# Fitting a minibinder to ribosomal protein uL23

How can a small protein grip a surface crowded with arginine? Arginine's charged tip invites a salt bridge, but its hydrocarbon stem can also lie against a nonpolar side chain. This site on bacterial large ribosomal subunit protein uL23 offers both possibilities, along with exposed backbone and some hydrophobic residues. Every structure and outcome here is a computed prediction, with nothing measured in an assay.

The target sequence: MRGTLVLLRPVITERSMTETGSGRYTFEVIKDATKQEIAAAVAEAFKVDVVDVNTMTVRGKERRLGRRIGRRPDWKKAIVTIAEGQKIERYFVEGV

The starting 88-residue binder: GRLRRLFYENKDEYMEIILRLLKEAGLYEDYYYAKKLQEEAFENEELLDKYLDEVLEEYAGEDELDIDYEDFLYDVFDYMIEQYKKAQ

Backbone model:
Amino acid sequence: MRGTLVLLRPVITERSMTETGSGRYTFEVIKDATKQEIAAAVAEAFKVDVVDVNTMTVRGKERRLGRRIGRRPDWKKAIVTIAEGQKIERYFVEGV
Amino acid sequence: GRLRRLFYENKDEYMEIILRLLKEAGLYEDYYYAKKLQEEAFENEELLDKYLDEVLEEYAGEDELDIDYEDFLYDVFDYMIEQYKKAQ
């Protein structure tokens, strides 16, 4: 079992920060991570009870700036819902 | 707006992160120009805003609520270093 290594980083946007008020936290995860692995990783890393995990593949965006021109790699996003009354305290600290 | 504020609020700390990553990766030419940008032009808001405007235009079609802050900052620094290098 790959443990918390399936969690690559928190995904910090205005929307994801707002959704933390509803107990939802957004992460980038390794592409072949299962929902079960993601739930276990979040529960272990942050000592919370995970109620639900939704995953989706995000298509990489086309960019024409900098040293890299073209479409960026696809990546996997997970939205993790934790038990009512719990929170992940360091979600924002580990982001930008 | 919010993205411009995000850059200016984080620029000094993020530049140090970028410099560390470039050095650790052995990308010494990029490191040299990043350091040069930091020392010579990082308080020149007219120049920085010019570079920022180009990156912001690339993001203009996106939903502002869904812009990934780390991705945005990386794009800004990558672009600024390259443009500063070209200007030398």
């Amino acid at each position: 079992m790959r443990g918390t290594l399936v969690l690559l980083r928190p995904v910090i946007t205005e929307r994801s920060m707002t959704e933390t008020g509803s107990g939802r936290y957004t992460f980038e995860v390794i592409k072949d991570a299962t929902k079960q692995e993601i739930a276990a990783a979040v529960a272990e890393a942050f000592k919370v009870d995970v109620v639900d995990v939704n995953t989706m593949t995000v298509r990489g965006k086309e960019r024409r700036l900098g040293r890299r021109i073209g479409r960026r790699p696809d990546w996997k996003k997970a939205i993790v819902t934790i038990a009512e009354g719990q929170k992940i305290e360091r979600y924002f600290v580990e982001g930008v | 707006g919010r993205l411009r504020r995000l850059f200016y609020e984080n620029k000094d700390e993020y530049m140090e992160i970028i410099l560390r990553l470039l050095k650790e990766a052995g990308l010494y030419e990029d490191y040299y120009y990043a350091k040069k940008l930091q020392e010579e032009a990082f308080e020149n808001e007219e120049l920085l805003d010019k570079y920022l405007d180009e990156v912001l235009e690339e993001y203009a079609g996106e939903d502002e609520l869904d812009i990934d802050y780390e991705d945005f900052l990386y794009d800004v620094f990558d672009y600024m270093i390259e443009q500063y290098k070209k200007a030398q």

Each mutant is compared with the reference, the best design so far. Changes are always in the binder.

## Helix 4 and the target's R9

Is it deleterious to change E to F at position 13, Y to L at 59 and E to M at 70? E13 has no steady contact, Y59 lies against target R63, and E70 pairs with target R9 and touches V96. No, the model finds it highly advantageous, and this mutant becomes the reference. M70 rests on R9, while F13 and L59 make no lasting contact. Nonpolar packing may suit R9 better than charge here, though the changes share the credit.

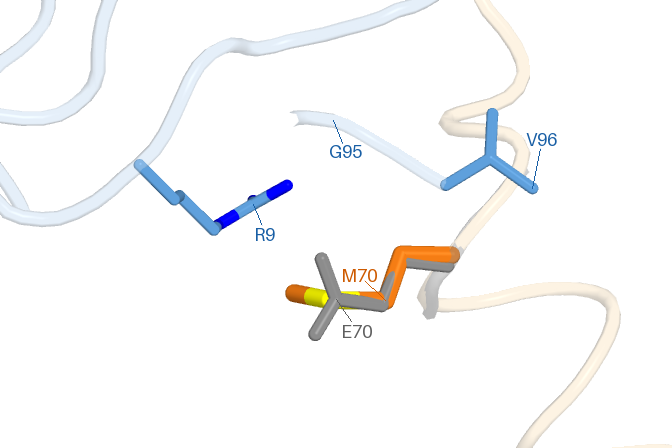
E to M at position 70 near target R9, G95 and V96, with the old side chain gray, the new one orange and target residues blue. Only one of the repeated predictions is pictured each time, with dashes for its possible hydrogen bonds; the text follows the consensus of the predictions, so the two can differ.

## The loop before helix 4

How do L to F at position 65, L to R at 73 and D to A at 75 change affinity? Binder L65 hydrogen-bonds through its backbone to target T13, E14 and R15, and leans on the last two. L73 grazes target V96, and D75 pairs with target R63. They probably lower it, so the reference stays. F65 loses the T13 bond and A75 the salt bridge; either could matter.

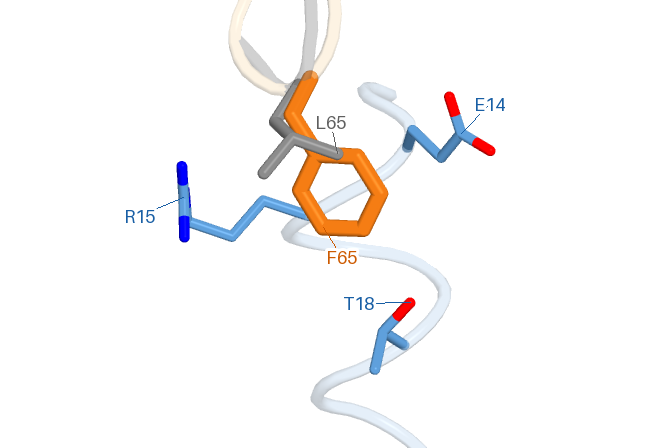
L to F at position 65, with target E14, R15 and T18.

Tighter or looser binding after L to K at position 65, D to K at 68 and Y to W at 69? Binder L65 holds that same stretch, D68 pairs with target R9, and Y69 bonds to target I12's backbone while covering I12, T13, F92 and V96. Neither, really, in the model, and the reference stands. The binder shifts, K68 pairs with target E28, and W69 reaches E14 and M17 but leaves V96. Gains may offset losses.

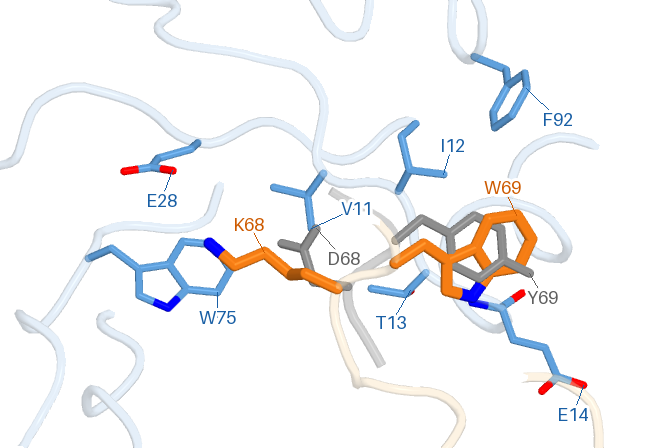
Y to W at position 69 and D to K at 68, with target I12, T13, E28, W75 and F92.

What do D to N at position 30, E to Q at 62 and L to A at 65 do to the interaction? D30 has no steady partner, binder E62 brushes target K61, and binder L65 lies across E14 and R15. They are predicted to loosen it. A65 keeps the backbone bonds but no longer packs against R15, probably being too short. Binder R2 also loses target E14.

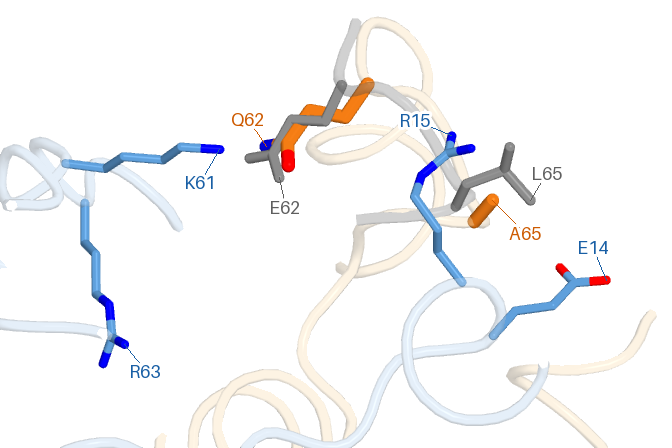
L to A at position 65 and E to Q at 62, with target E14, R15, K61 and R63.

With L to Y at position 65, D to H at 66 and Y to F at 79, does the binder hold on as well? Binder L65 bonds along target T13 to R15, D66 pairs with R15, and Y79 touches the target's own L65. No, it is modelled to hold far less well. Like phenylalanine, Y65 loses the T13 bond, suggesting that rings fit poorly. H66 still hydrogen-bonds to R15, but the salt bridges from positions 63 and 66 vanish.

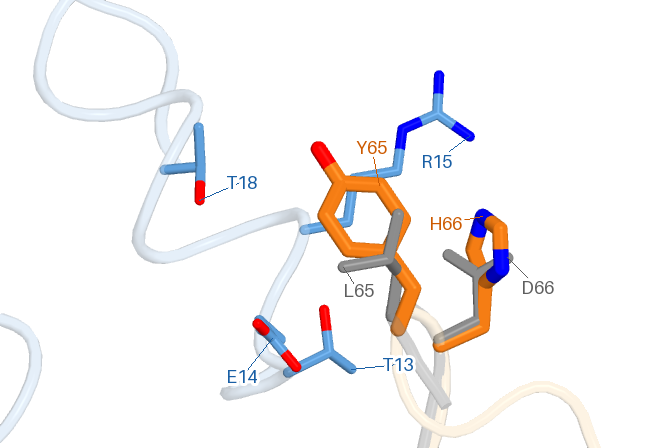
L to Y at position 65 and D to H at 66, with target T13, E14, R15 and T18.

Are D to E at position 12, E to S at 43 and L to E at 65 deleterious? Only the leucine has steady contacts, with target T13 to R15. Yes, predicted binding suffers. E65 gains a salt bridge to R15 but sits near target E14, whose like charge may outweigh that gain.

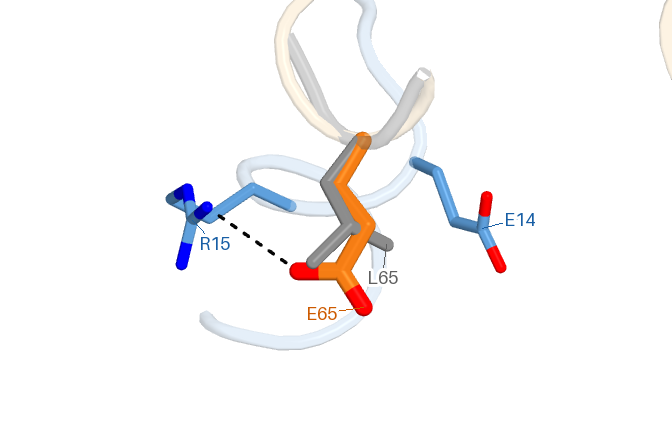
L to E at position 65, with target E14 and R15.

How do L to F at position 6, E to H at 62 and I to T at 67 change affinity? The old residues only skim the target: L6 at F92, E62 at K61, and I67 at I12 and T13. They probably lower it greatly. The model cannot place this mutant reliably, and such light contacts do not explain why.

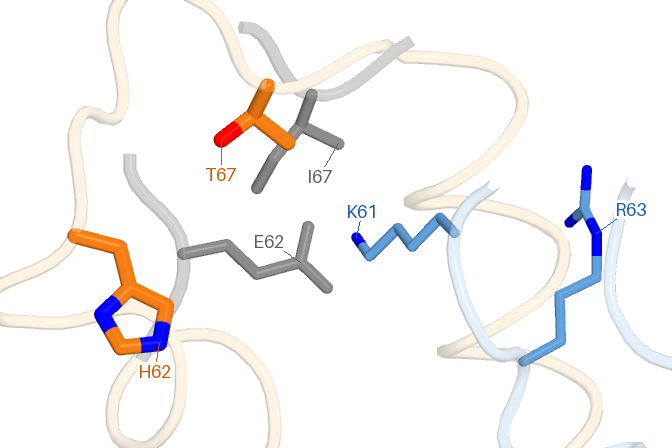
I to T at position 67 and E to H at 62, with target K61 and R63.

## The helices facing the arginines

Tighter or looser after L to K at position 27, L to Y at 59 and D to V at 71? Neither leucine has a steady contact, while D71 pairs with target R72. Much tighter, by prediction, and this mutant becomes the reference. V71 lightly touches R9 and R72, the restored Y59 brushes R72, and K27 has no steady partner. Binder E58, E62 and E82 gain contacts with target R64, K61 and R67, respectively, so the binder may sit better against this basic loop.

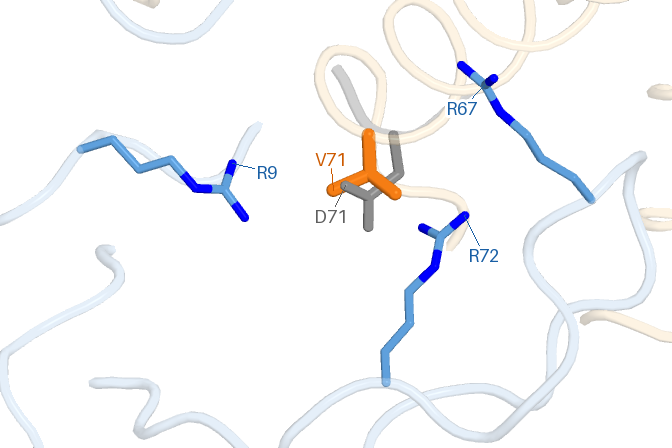
D to V at position 71, with target R9, R67 and R72.

What do D to Q at position 30, E to D at 58 and I to M at 67 do to the interaction? D30 now pairs with target R67, E58 bonds to target R64's backbone, and I67 skims I12 and T13. In the model they loosen it sharply. D58 gains salt bridges to R63 and R64 but loses the backbone bond, perhaps for lack of reach. Q30 gives up its charge pairing, and binder V55 leaves target L65.

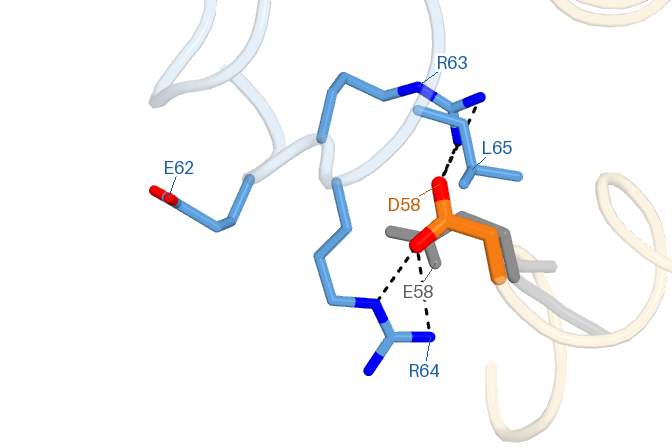
E to D at position 58, with target E62, R63, R64 and L65.

Does the binder hold on as well with E to K at position 9, V to D at 71 and D to E at 78? E9 has no steady contact, V71 grazes target R9 and R72, and D78 pairs with target R63 and R68. No, its predicted hold is far weaker. D71 regains the R72 salt bridge, while E78 keeps R68 but loses R63. Restoring a charge pair evidently need not help.

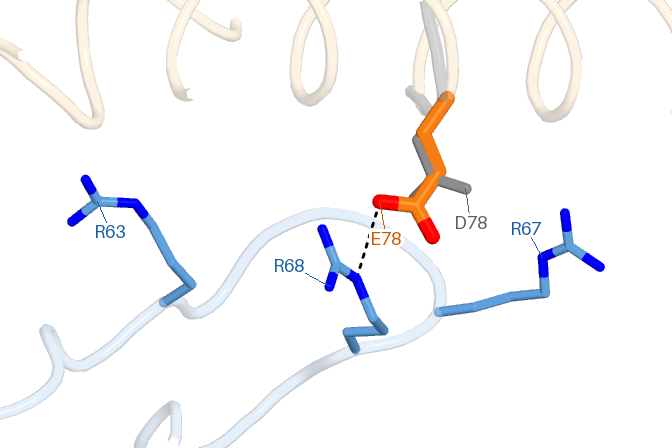
D to E at position 78, with target R63, R67 and R68.

## Helix 1, the loop and helix 4

Are R to M at position 2, I to W at 67 and K to R at 85 deleterious? R2 pairs with target E14, I67 skims I12 and T13, and K85 has no steady partner. Yes, severely so in the model. M2 lies against T13 and E14 without the salt bridge, and binder Y69 leaves target V96. W67 adds no contact, and its bulk may disturb the loop.

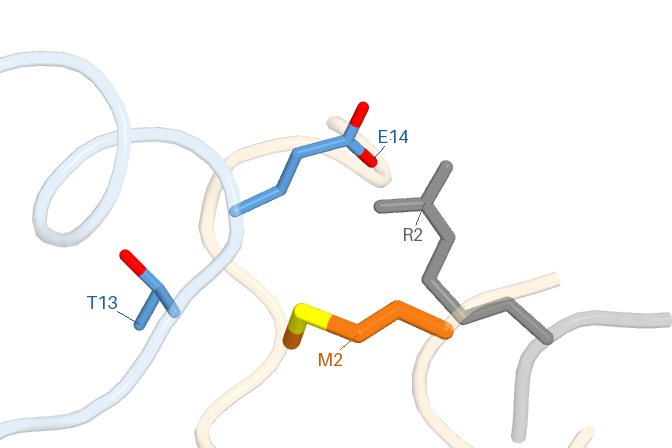
R to M at position 2, with target T13 and E14.

How do F to E at position 13, M to E at 70 and V to D at 71 change affinity? F13 has no steady contact, M70 rests on target R9, and V71 grazes R9 and R72. They probably lower it a great deal. The restored E70 and D71 pair with R9 and R72, yet binder Y69 loses target V96. Stripping water from these acids may cost more than their salt bridges repay, although F13 could also matter within the binder.

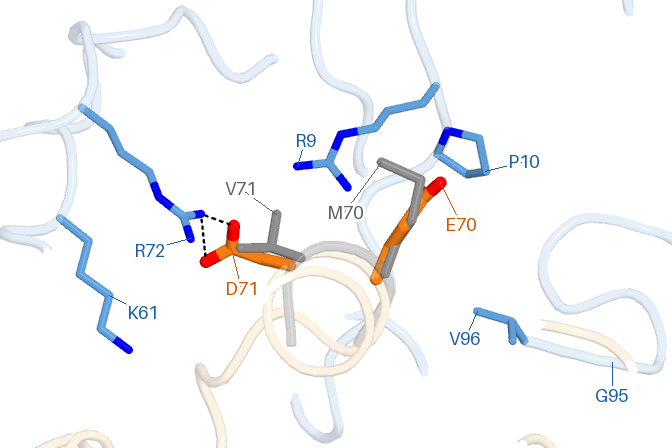
M to E at position 70 and V to D at 71, with target R9, R72 and V96.

Tighter or looser after D to V at position 66, M to L at 70 and E to I at 82? D66 pairs with target R15, M70 rests on R9, and E82 lies along target G66 and R67, bonding to R67's backbone. Far looser, the model says. R15 loses its salt bridges, L70 only grazes R9 and P10, and I82 cannot make the hydrogen bond. Nonpolar side chains seem not to suit every arginine.

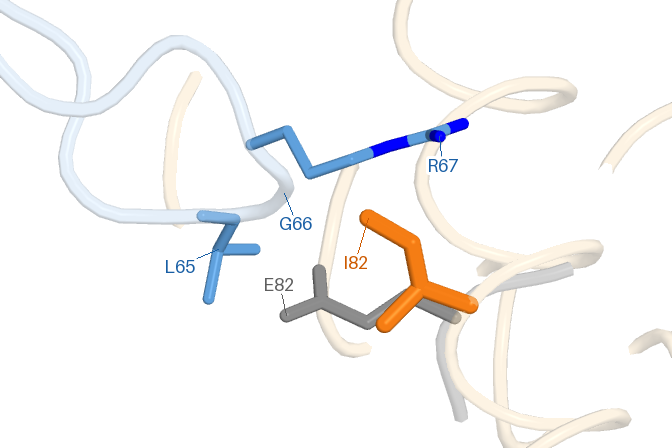
E to I at position 82, with target L65, G66 and R67.

What do E to R at position 64, I to E at 67 and E to D at 82 do to the interaction? Binder E64 brushes target E14, I67 skims I12 and T13, and E82 bonds to target R67's backbone. They are expected to loosen it drastically, and no trustworthy arrangement emerges. A charge at 67 or shorter reach at 82 might be responsible, but there are no contacts to check.

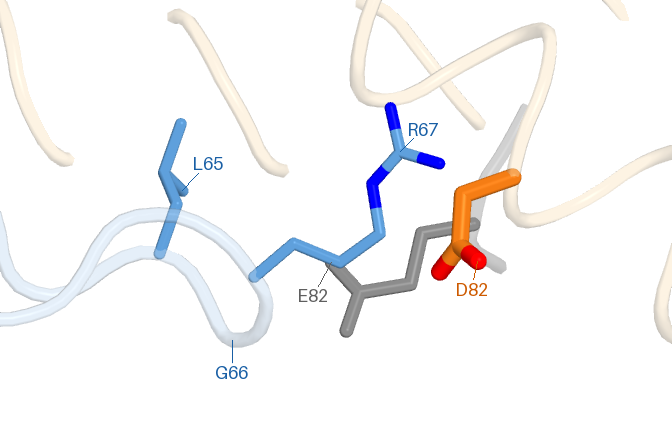
E to D at position 82, with target L65, G66 and R67.

Does the binder hold on as well with E to N at position 54, Y to F at 69 and V to M at 71? E54 brushes target L65, Y69 spans target I12, T13, F92 and V96, and V71 grazes R9 and R72. No, it is computed to hold far less well. F69 keeps its backbone bond but loses F92 and V96, hinting that the hydroxyl helps seat the ring. M71 touches target W75 instead of the arginines.

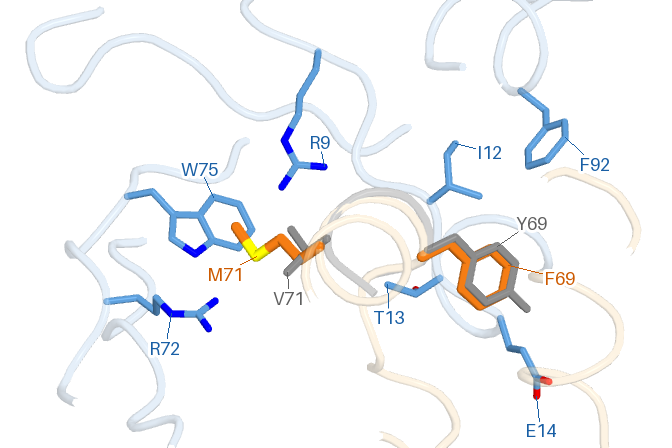
Y to F at position 69 and V to M at 71, with target R9, I12, T13, R72, W75 and F92.

Are D to Q at position 30, I to T at 67 and E to T at 82 deleterious? D30 and E82 both engage target R67, while I67 skims I12 and T13. Yes, predicted binding falls. Q30 and T82 merely brush R67, and the lost salt bridge and hydrogen bond are a likely cause.

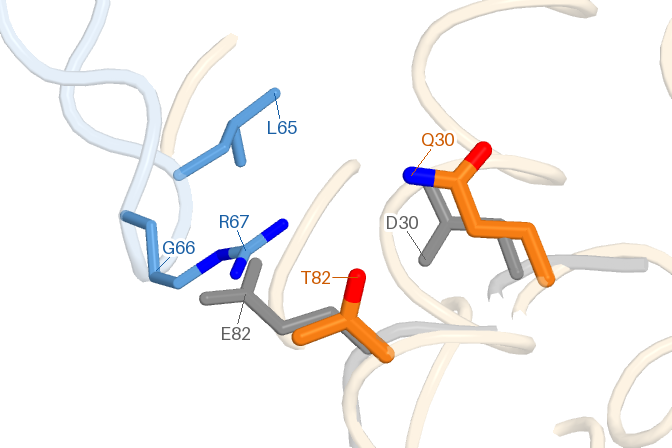
E to T at position 82 and D to Q at 30, with target L65, G66 and R67.

## What the predictions favor

The best design carries F13, K27, M70 and V71, with Y59 back as it began. It is predicted to bind far better than the start, with a confidently modelled interface.

Its sequence: GRLRRLFYENKDFYMEIILRLLKEAGKYEDYYYAKKLQEEAFENEELLDKYLDEVLEEYAGEDELDIDYMVFLYDVFDYMIEQYKKAQ

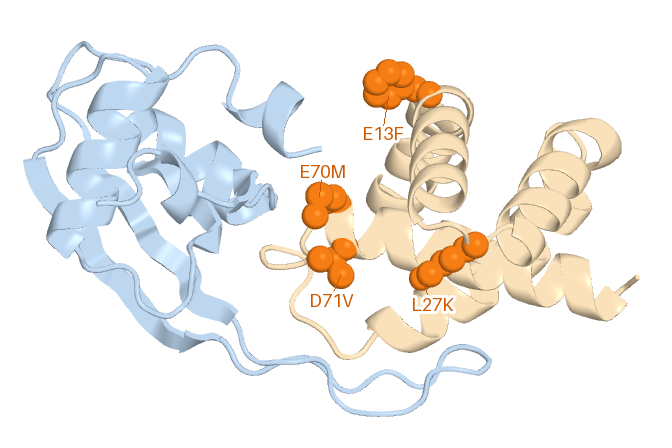
The final complex, with the target pale blue, the binder pale orange and side chains that differ from the start as orange spheres.

Since changes always come in groups, preferences at single positions are inferences. The predictions favor a binder that bonds to the backbone of target I12 to R15, using leucine at 65 and tyrosine at 69, whose ring also reaches F92 and V96. Lysine at 65 and tryptophan at 69 are tolerated in a shifted arrangement. Near target R9 and R72, they favor nonpolar methionine at 70 and valine at 71.

Elsewhere they favor well-placed charge: binder R2 for target E14, aspartates at 63 and 66 for R15, and aspartates at 30, 75 and 78 for the arginines of the basic loop. Glutamates at 58 and 82 reach that loop's backbone, while V55 and Y79 cover target L65.

The predictions argue against a ring, an acid or alanine at binder position 65, against shortening the glutamates at 58 and 82, and against acids at 70 and 71. Isoleucine at 67 is best kept despite its light contact, since every mutant that replaces it fares worse.